An arginine on a loop near the C-terminal end of thymidylate kinase marked one edge of the binding site, beside a stretch of helices rich in other basic side chains. Every structure and outcome described here was computed, and none was measured.

Target sequence: MIVAMDGPDGAGKSTQVKRLASWSRSQGLSFRVVGKWQVFEEAQVPQARFLRGSTLDELRVCIAEMPNPARMLFLGWLNTLAAERARAAEEDLVVLDGYWIKHAATELLAGCPEKLVDAIVEAMAPVDTVVFFDVTPQEALRRKKGDITPYECGRDPRCRPESFLSHQTAVRDVMLDWADRRGWDVVRGNTAEAAAQQMRKLLAPKLGVEVNPRRPVAADTPAGH

Starting binder, 82 residues: GFMEEKFAEAQEIIALIRANKDPQARVDNAILTQDWVFDNHQEYLDMIGGPDDAVEARVEEIKAELQAIIDAGEEELEELAQ

Predicted starting complex, target first:
């Protein structure tokens, strides 16, 4: 089963990936994470090997310098390879860590033609479930504790909180509209545990495992009840 | 009551987690225990039909203790990977 996870930065996606890994181990499920920033290191994706000489920071700088539509085309290419790699994976649970949603919304607002965005998105390999991690821009700003970038601020070089809130609101509105029209599952939680419970309610039936955790197996008392 | 029993079970689980020499098992079991305590707390609040500040404070203490185990175990795993 392939679960694509996307959403605004600061929504808790990386924490939920870690929690799913722990939960999968406790259920005896094989688990894999596939991400677009790691796919070019994989032997099964040799066509991306020309990127291996770059650090992630260098790659991010180059992407930020790309004009539209080149930036959307490159991100679309990379997301397509990651989705194809996830579809080829044989594990019980495959997490596609990042999908096209945040990037497509950001590039649309940056002036990428909507017809081009739509064509790229429709060409993506299908996944079994899309999970959108939602957070308000106010909560995302609080969680990031001032660790925000000019890109996250709508290209404001000052990284002002007002620019972050304005830009992230516009991006979020696009993504939520898509989530509604496409019928994606939206995860909202004020705590990691609340979001994890929503994830288990969604995924456990599809995997044929228990929805709610019992006492942890390694910490269970011997059968004597 | 219900939550007093769950708090006692959580303390037993925490002791077993701390005794486990495998840092991956400590992290995994601590995460699962946070989720288990959260689910039991939710069930309790549904049964009594409202909030309970004293129980919530105790839940937050247990969550914080488990979080310290997670953070320490993740640091240990990072060192072992070097």

That arginine, the target's Arg215, faced the binder's first helix, while the second helix made most of the other contacts. Each step altered the binder's best version so far, the parent sequence.

The first step put glycine in place of Glu9, which was salt-bridged to the target's Arg215, and aspartate in place of Phe38, which lay against its Glu193, Ala194 and Gln197. The modelled interaction became far weaker, with no reliable pose. Losing an ion pair and setting an acid beside Glu193 could each have hurt.

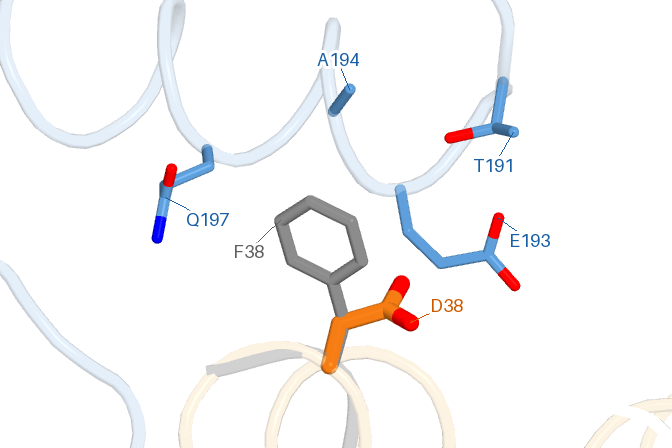
Aspartate in place of Phe38, laid onto the parent's pose near Glu193, Ala194 and Gln197, with the old side chain gray, the new one orange and target residues blue. Here and below, any dashes link polar atoms that lie close in one sampled model; a bond that most other predictions lack is treated as absent in the text.

Next came glutamine in place of Ile13, which touched the target's Ala219, and phenylalanine in place of Asp39, which hydrogen-bonded to its Gln197 and touched Pro213. This strengthened the modelled interaction, and both changes were kept. Gln13 met Pro216, Phe39 rested on Asn212 and Pro213, and the binder's Trp36 also reached Pro213. Aromatic rings suit proline, which may have outweighed the lost hydrogen bonds to Gln197.

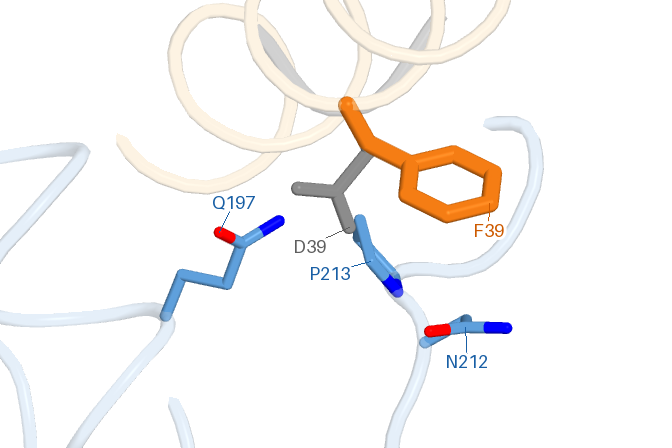
Phenylalanine in place of Asp39, with the target's Gln197, Asn212 and Pro213.

Isoleucine was then tried in place of Leu32, a neighbour of the target's Ser26. The modelled interaction was about the same, so leucine stayed. Isoleucine kept the Ser26 contact, as one might expect of a similarly sized aliphatic group.

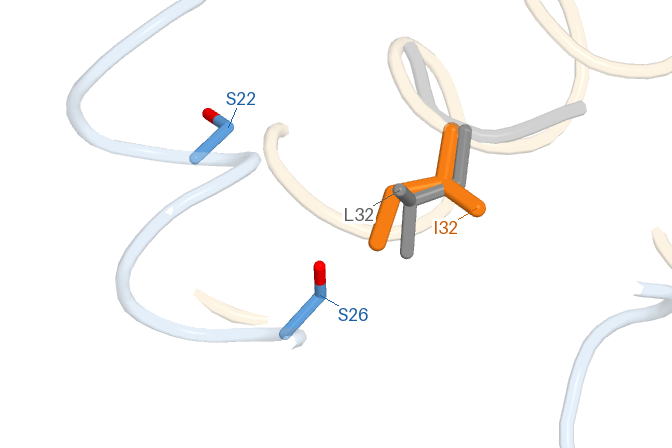
Isoleucine in place of Leu32, with the target's Ser22 and Ser26.

Aspartate went in place of both Gln24, which leaned on the target's Arg25, and Ile31, which covered its Arg19 and Ser22. A much weaker modelled interaction followed, and the binder could not be placed with confidence. Despite the nearby arginines, nonpolar cover at position 31 may have mattered more than charge, though neither change was tested alone.

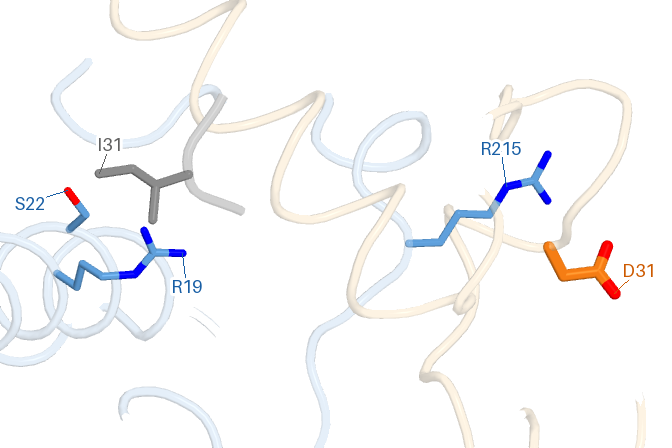
Aspartate in place of Ile31, laid onto the parent's pose near the target's Arg19 and Ser22.

The following step combined alanine in place of Phe38, over the target's Glu193, Ala194 and Gln197, with leucine in place of Phe39, over its Asn212 and Pro213. The modelled interaction weakened sharply. Ala38 retained only Glu193, and although Leu39 kept its partners and added Gln197, the binder's Trp36 lost Pro213 and Arg214. Removing both rings probably left too little surface to seat the helix.

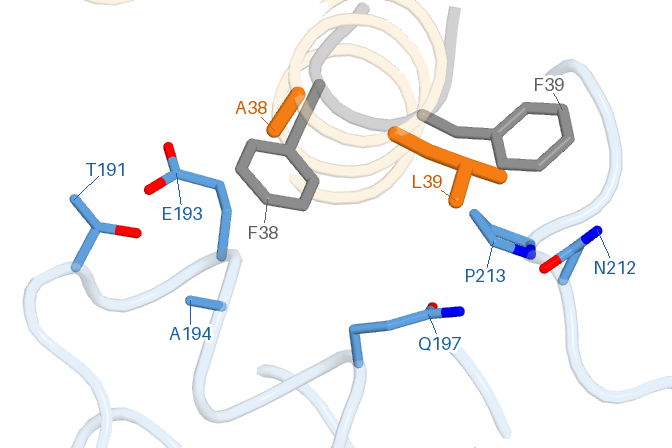
Alanine in place of Phe38 and leucine in place of Phe39, with the target's Glu193, Ala194, Gln197, Asn212 and Pro213.

With phenylalanine in place of Leu32, still beside the target's Ser26, the modelled interaction was far weaker. The ring reached Trp23 and Pro213 as well, but the pose shifted and the binder's Gln34 lost its hydrogen bond to Arg19. The ring was presumably too bulky for the original arrangement.

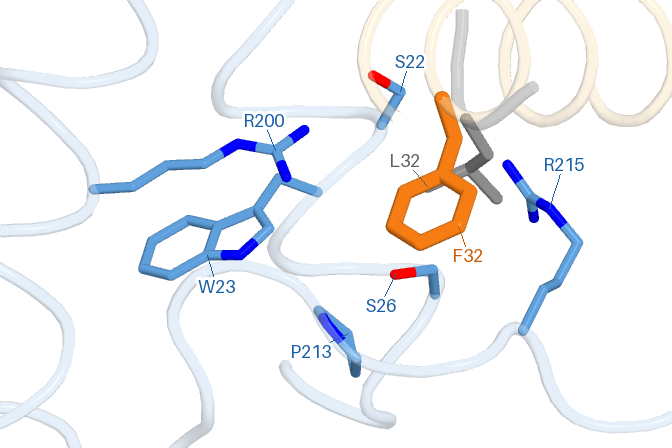
Phenylalanine in place of Leu32, with the target's Trp23, Ser26 and Pro213.

Isoleucine returned in place of Gln13, which touched the target's Pro216, alongside glutamate in place of Asp35, which was salt-bridged to its Arg19 and Arg200. The modelled interaction grew stronger, making this the parent sequence. Ile13 now lay against Arg215, while Glu35 kept both bridges and touched Ala196. A longer acid may span the arginines more comfortably, but isoleucine could equally deserve the credit.

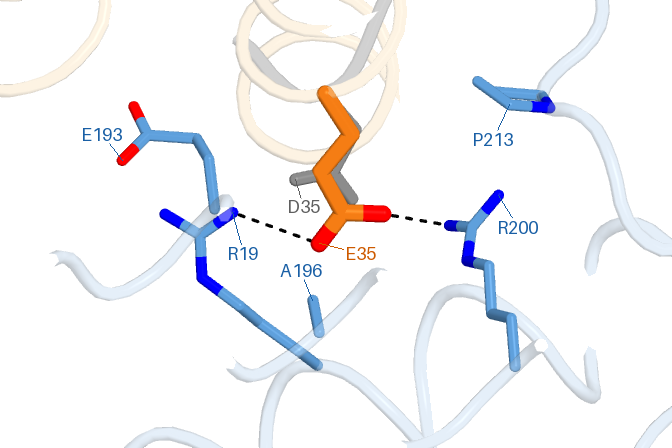
Glutamate in place of Asp35, with the target's Arg19, Ala196 and Arg200.

Another step paired aspartate in place of Glu9, the partner of the target's Arg215, with glutamine in place of Ala81, which had no lasting target contact. Little happened to the modelled interaction, and neither change was retained. Asp9 only grazed Arg215 and Gln81 found no steady partner, suggesting that a close contact from position 9 was dispensable.

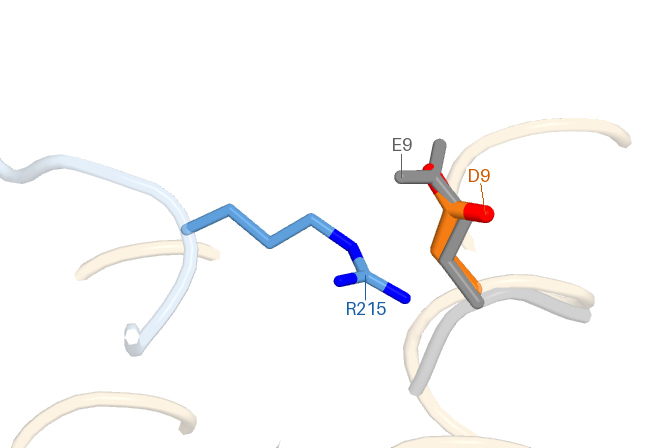
Aspartate in place of Glu9, with the target's Arg215.

Proline was put in place of Leu32, which now touched the target's Ser26 and Pro216. It left the modelled interaction much weaker. Pro32 scarcely reached Pro216, and the binder's Gln24 and Asp28 lost packing against Arg25 and Ser22 respectively. Lacking a backbone amide hydrogen, proline probably distorted the second helix.

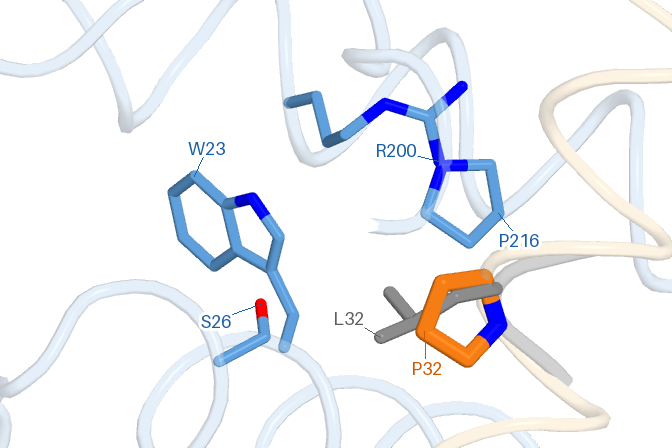
Proline in place of Leu32, with the target's Ser26 and Pro216.

Then came alanine in place of Glu35, between the target's Arg19 and Arg200, and phenylalanine in place of Lys63, salt-bridged from the third helix to its Glu193. The modelled interaction lost a great deal of strength. Ala35 touched only Pro213, and Phe63 met Glu193 without a charge to offer. The missing ion pairs were the likely cause, in unknown proportions.

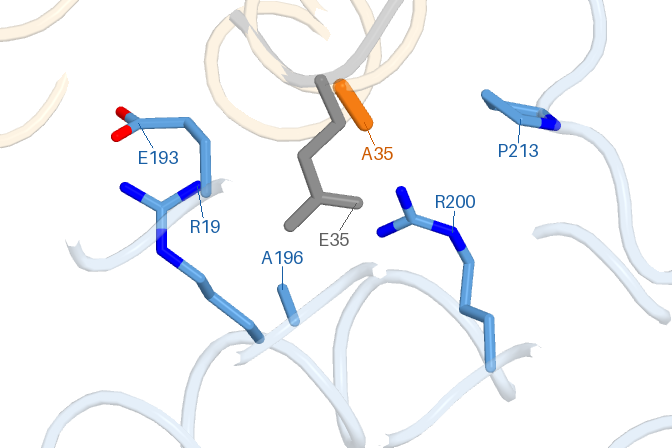
Alanine in place of Glu35, with the target's Arg19, Arg200 and Pro213.

Phenylalanine was introduced in place of Ile31, over the target's Arg19 and Ser22. The result was a stronger modelled interaction and a new parent sequence. The ring kept those neighbours and extended to Lys18, plausibly because a broad, flat face suits the hydrocarbon stems of lysine and arginine.

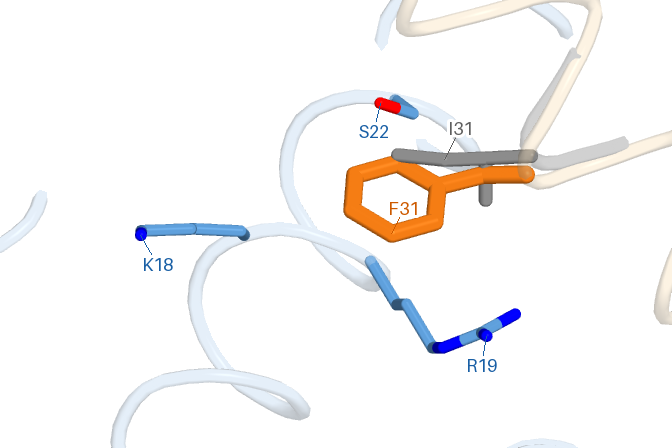
Phenylalanine in place of Ile31, with the target's Lys18, Arg19 and Ser22.

The next changes were asparagine in place of Gln34, hydrogen-bonded to the target's Arg19, and isoleucine in place of Trp36, which spanned its loop from Pro213 to Pro216. Together they greatly weakened the modelled interaction. Asn34 hydrogen-bonded to both Arg19 and Glu193, but Ile36 merely brushed Pro216, and the binder's Glu9 and Glu12 lost their bridges to Arg215. That pattern suggested the indole had helped hold the loop in position.

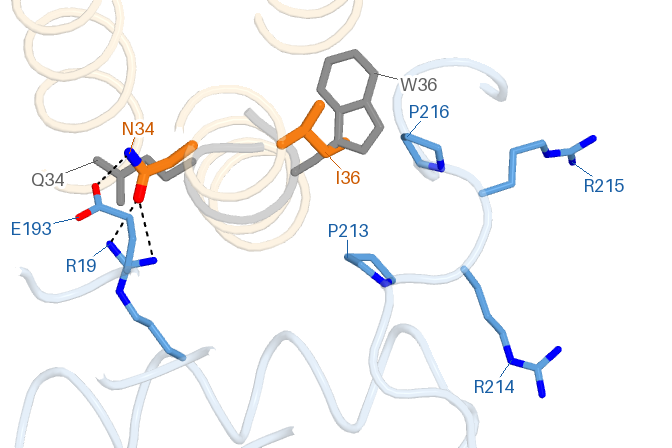
Isoleucine in place of Trp36 and asparagine in place of Gln34, with the target's Arg19, Glu193 and Pro213 to Pro216.

Aspartate in place of Glu9, opposite the target's Arg215, was also tried alone. The modelled interaction held roughly steady, and glutamate remained. This time Asp9 formed the salt bridge, so either acid apparently served.

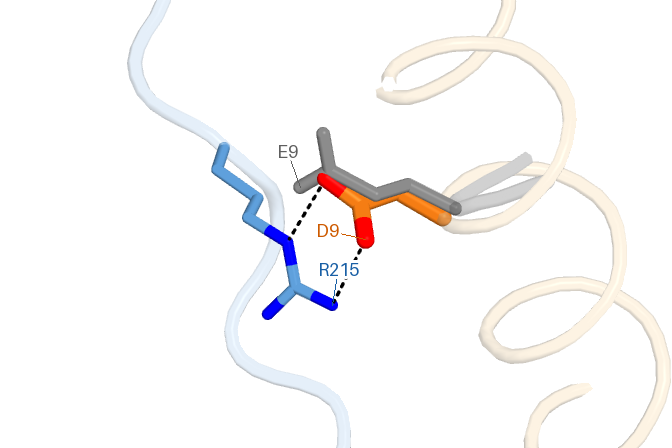
Aspartate in place of Glu9, beside the target's Arg215.

Lysine in place of Glu9, again facing the target's Arg215, was combined with methionine in place of Glu35, the partner of its Arg19 and Arg200. The modelled interaction was drastically weaker, and no trustworthy pose emerged. Lysine would be expected to repel Arg215, and methionine could not form salt bridges, so either may have been responsible.

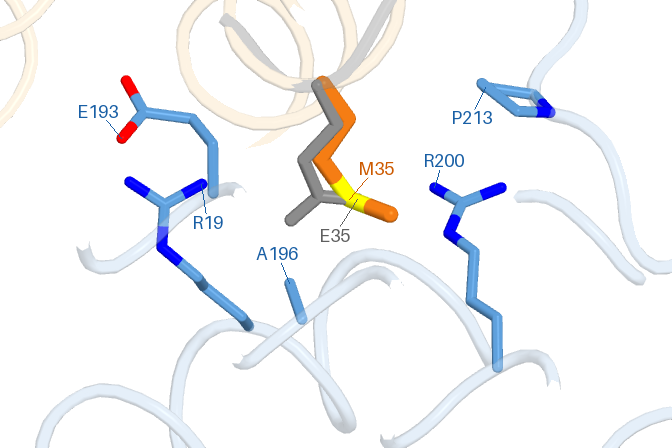
Methionine in place of Glu35, laid onto the parent's pose near the target's Arg19 and Arg200.

Phenylalanine went in place of Asp28, which hydrogen-bonded to the target's Ser22 and paired with its Arg25, and methionine in place of Phe39, on its Asn212 and Pro213. This gave a far weaker modelled interaction. Phe28 touched Ser22, Arg25 and Pro222 without the polar bonds, while Met39 traded Pro213 for Gln197. Both losses may have contributed.

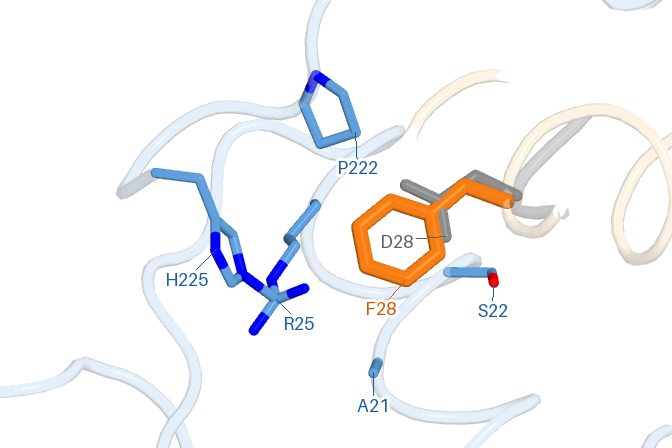
Phenylalanine in place of Asp28, with the target's Ser22, Arg25 and Pro222.

The best design differed from the start by carrying Phe31, Glu35 and Phe39. Its modelled interaction was far stronger than the starting binder's, and its interface was confidently predicted.

Final sequence: GFMEEKFAEAQEIIALIRANKDPQARVDNAFLTQEWVFFNHQEYLDMIGGPDDAVEARVEEIKAELQAIIDAGEEELEELAQ

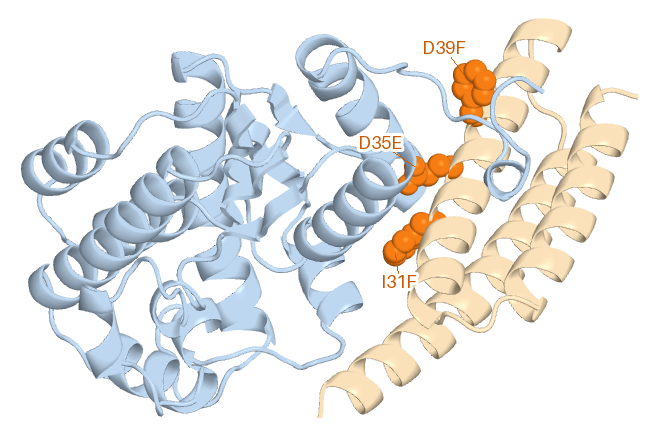
The final complex, with the target pale blue, the binder pale orange and the side chains that differ from the start as orange spheres.

The predictions favored a second helix that mixed aromatic rings with well-placed acids. The rings were Phe31 over the target's Lys18 and Arg19, Trp36 along its Pro213 to Pro216 loop, Phe38 by Ala194 and Gln197, and Phe39 on Pro213. The acids were Asp28 for the target's Ser22 and Arg25, and Glu35 for Arg19 and Arg200. From the flanking helices, Glu12 and either acid at position 9 faced Arg215, while Lys63 and Glu74 paired with the target's Glu193 and Lys18. Position 32 suited leucine or isoleucine, and phenylalanine and proline were best avoided there. The predictions also disfavored replacing the rings with smaller side chains or removing the paired charges, although that evidence came from changes made two at a time.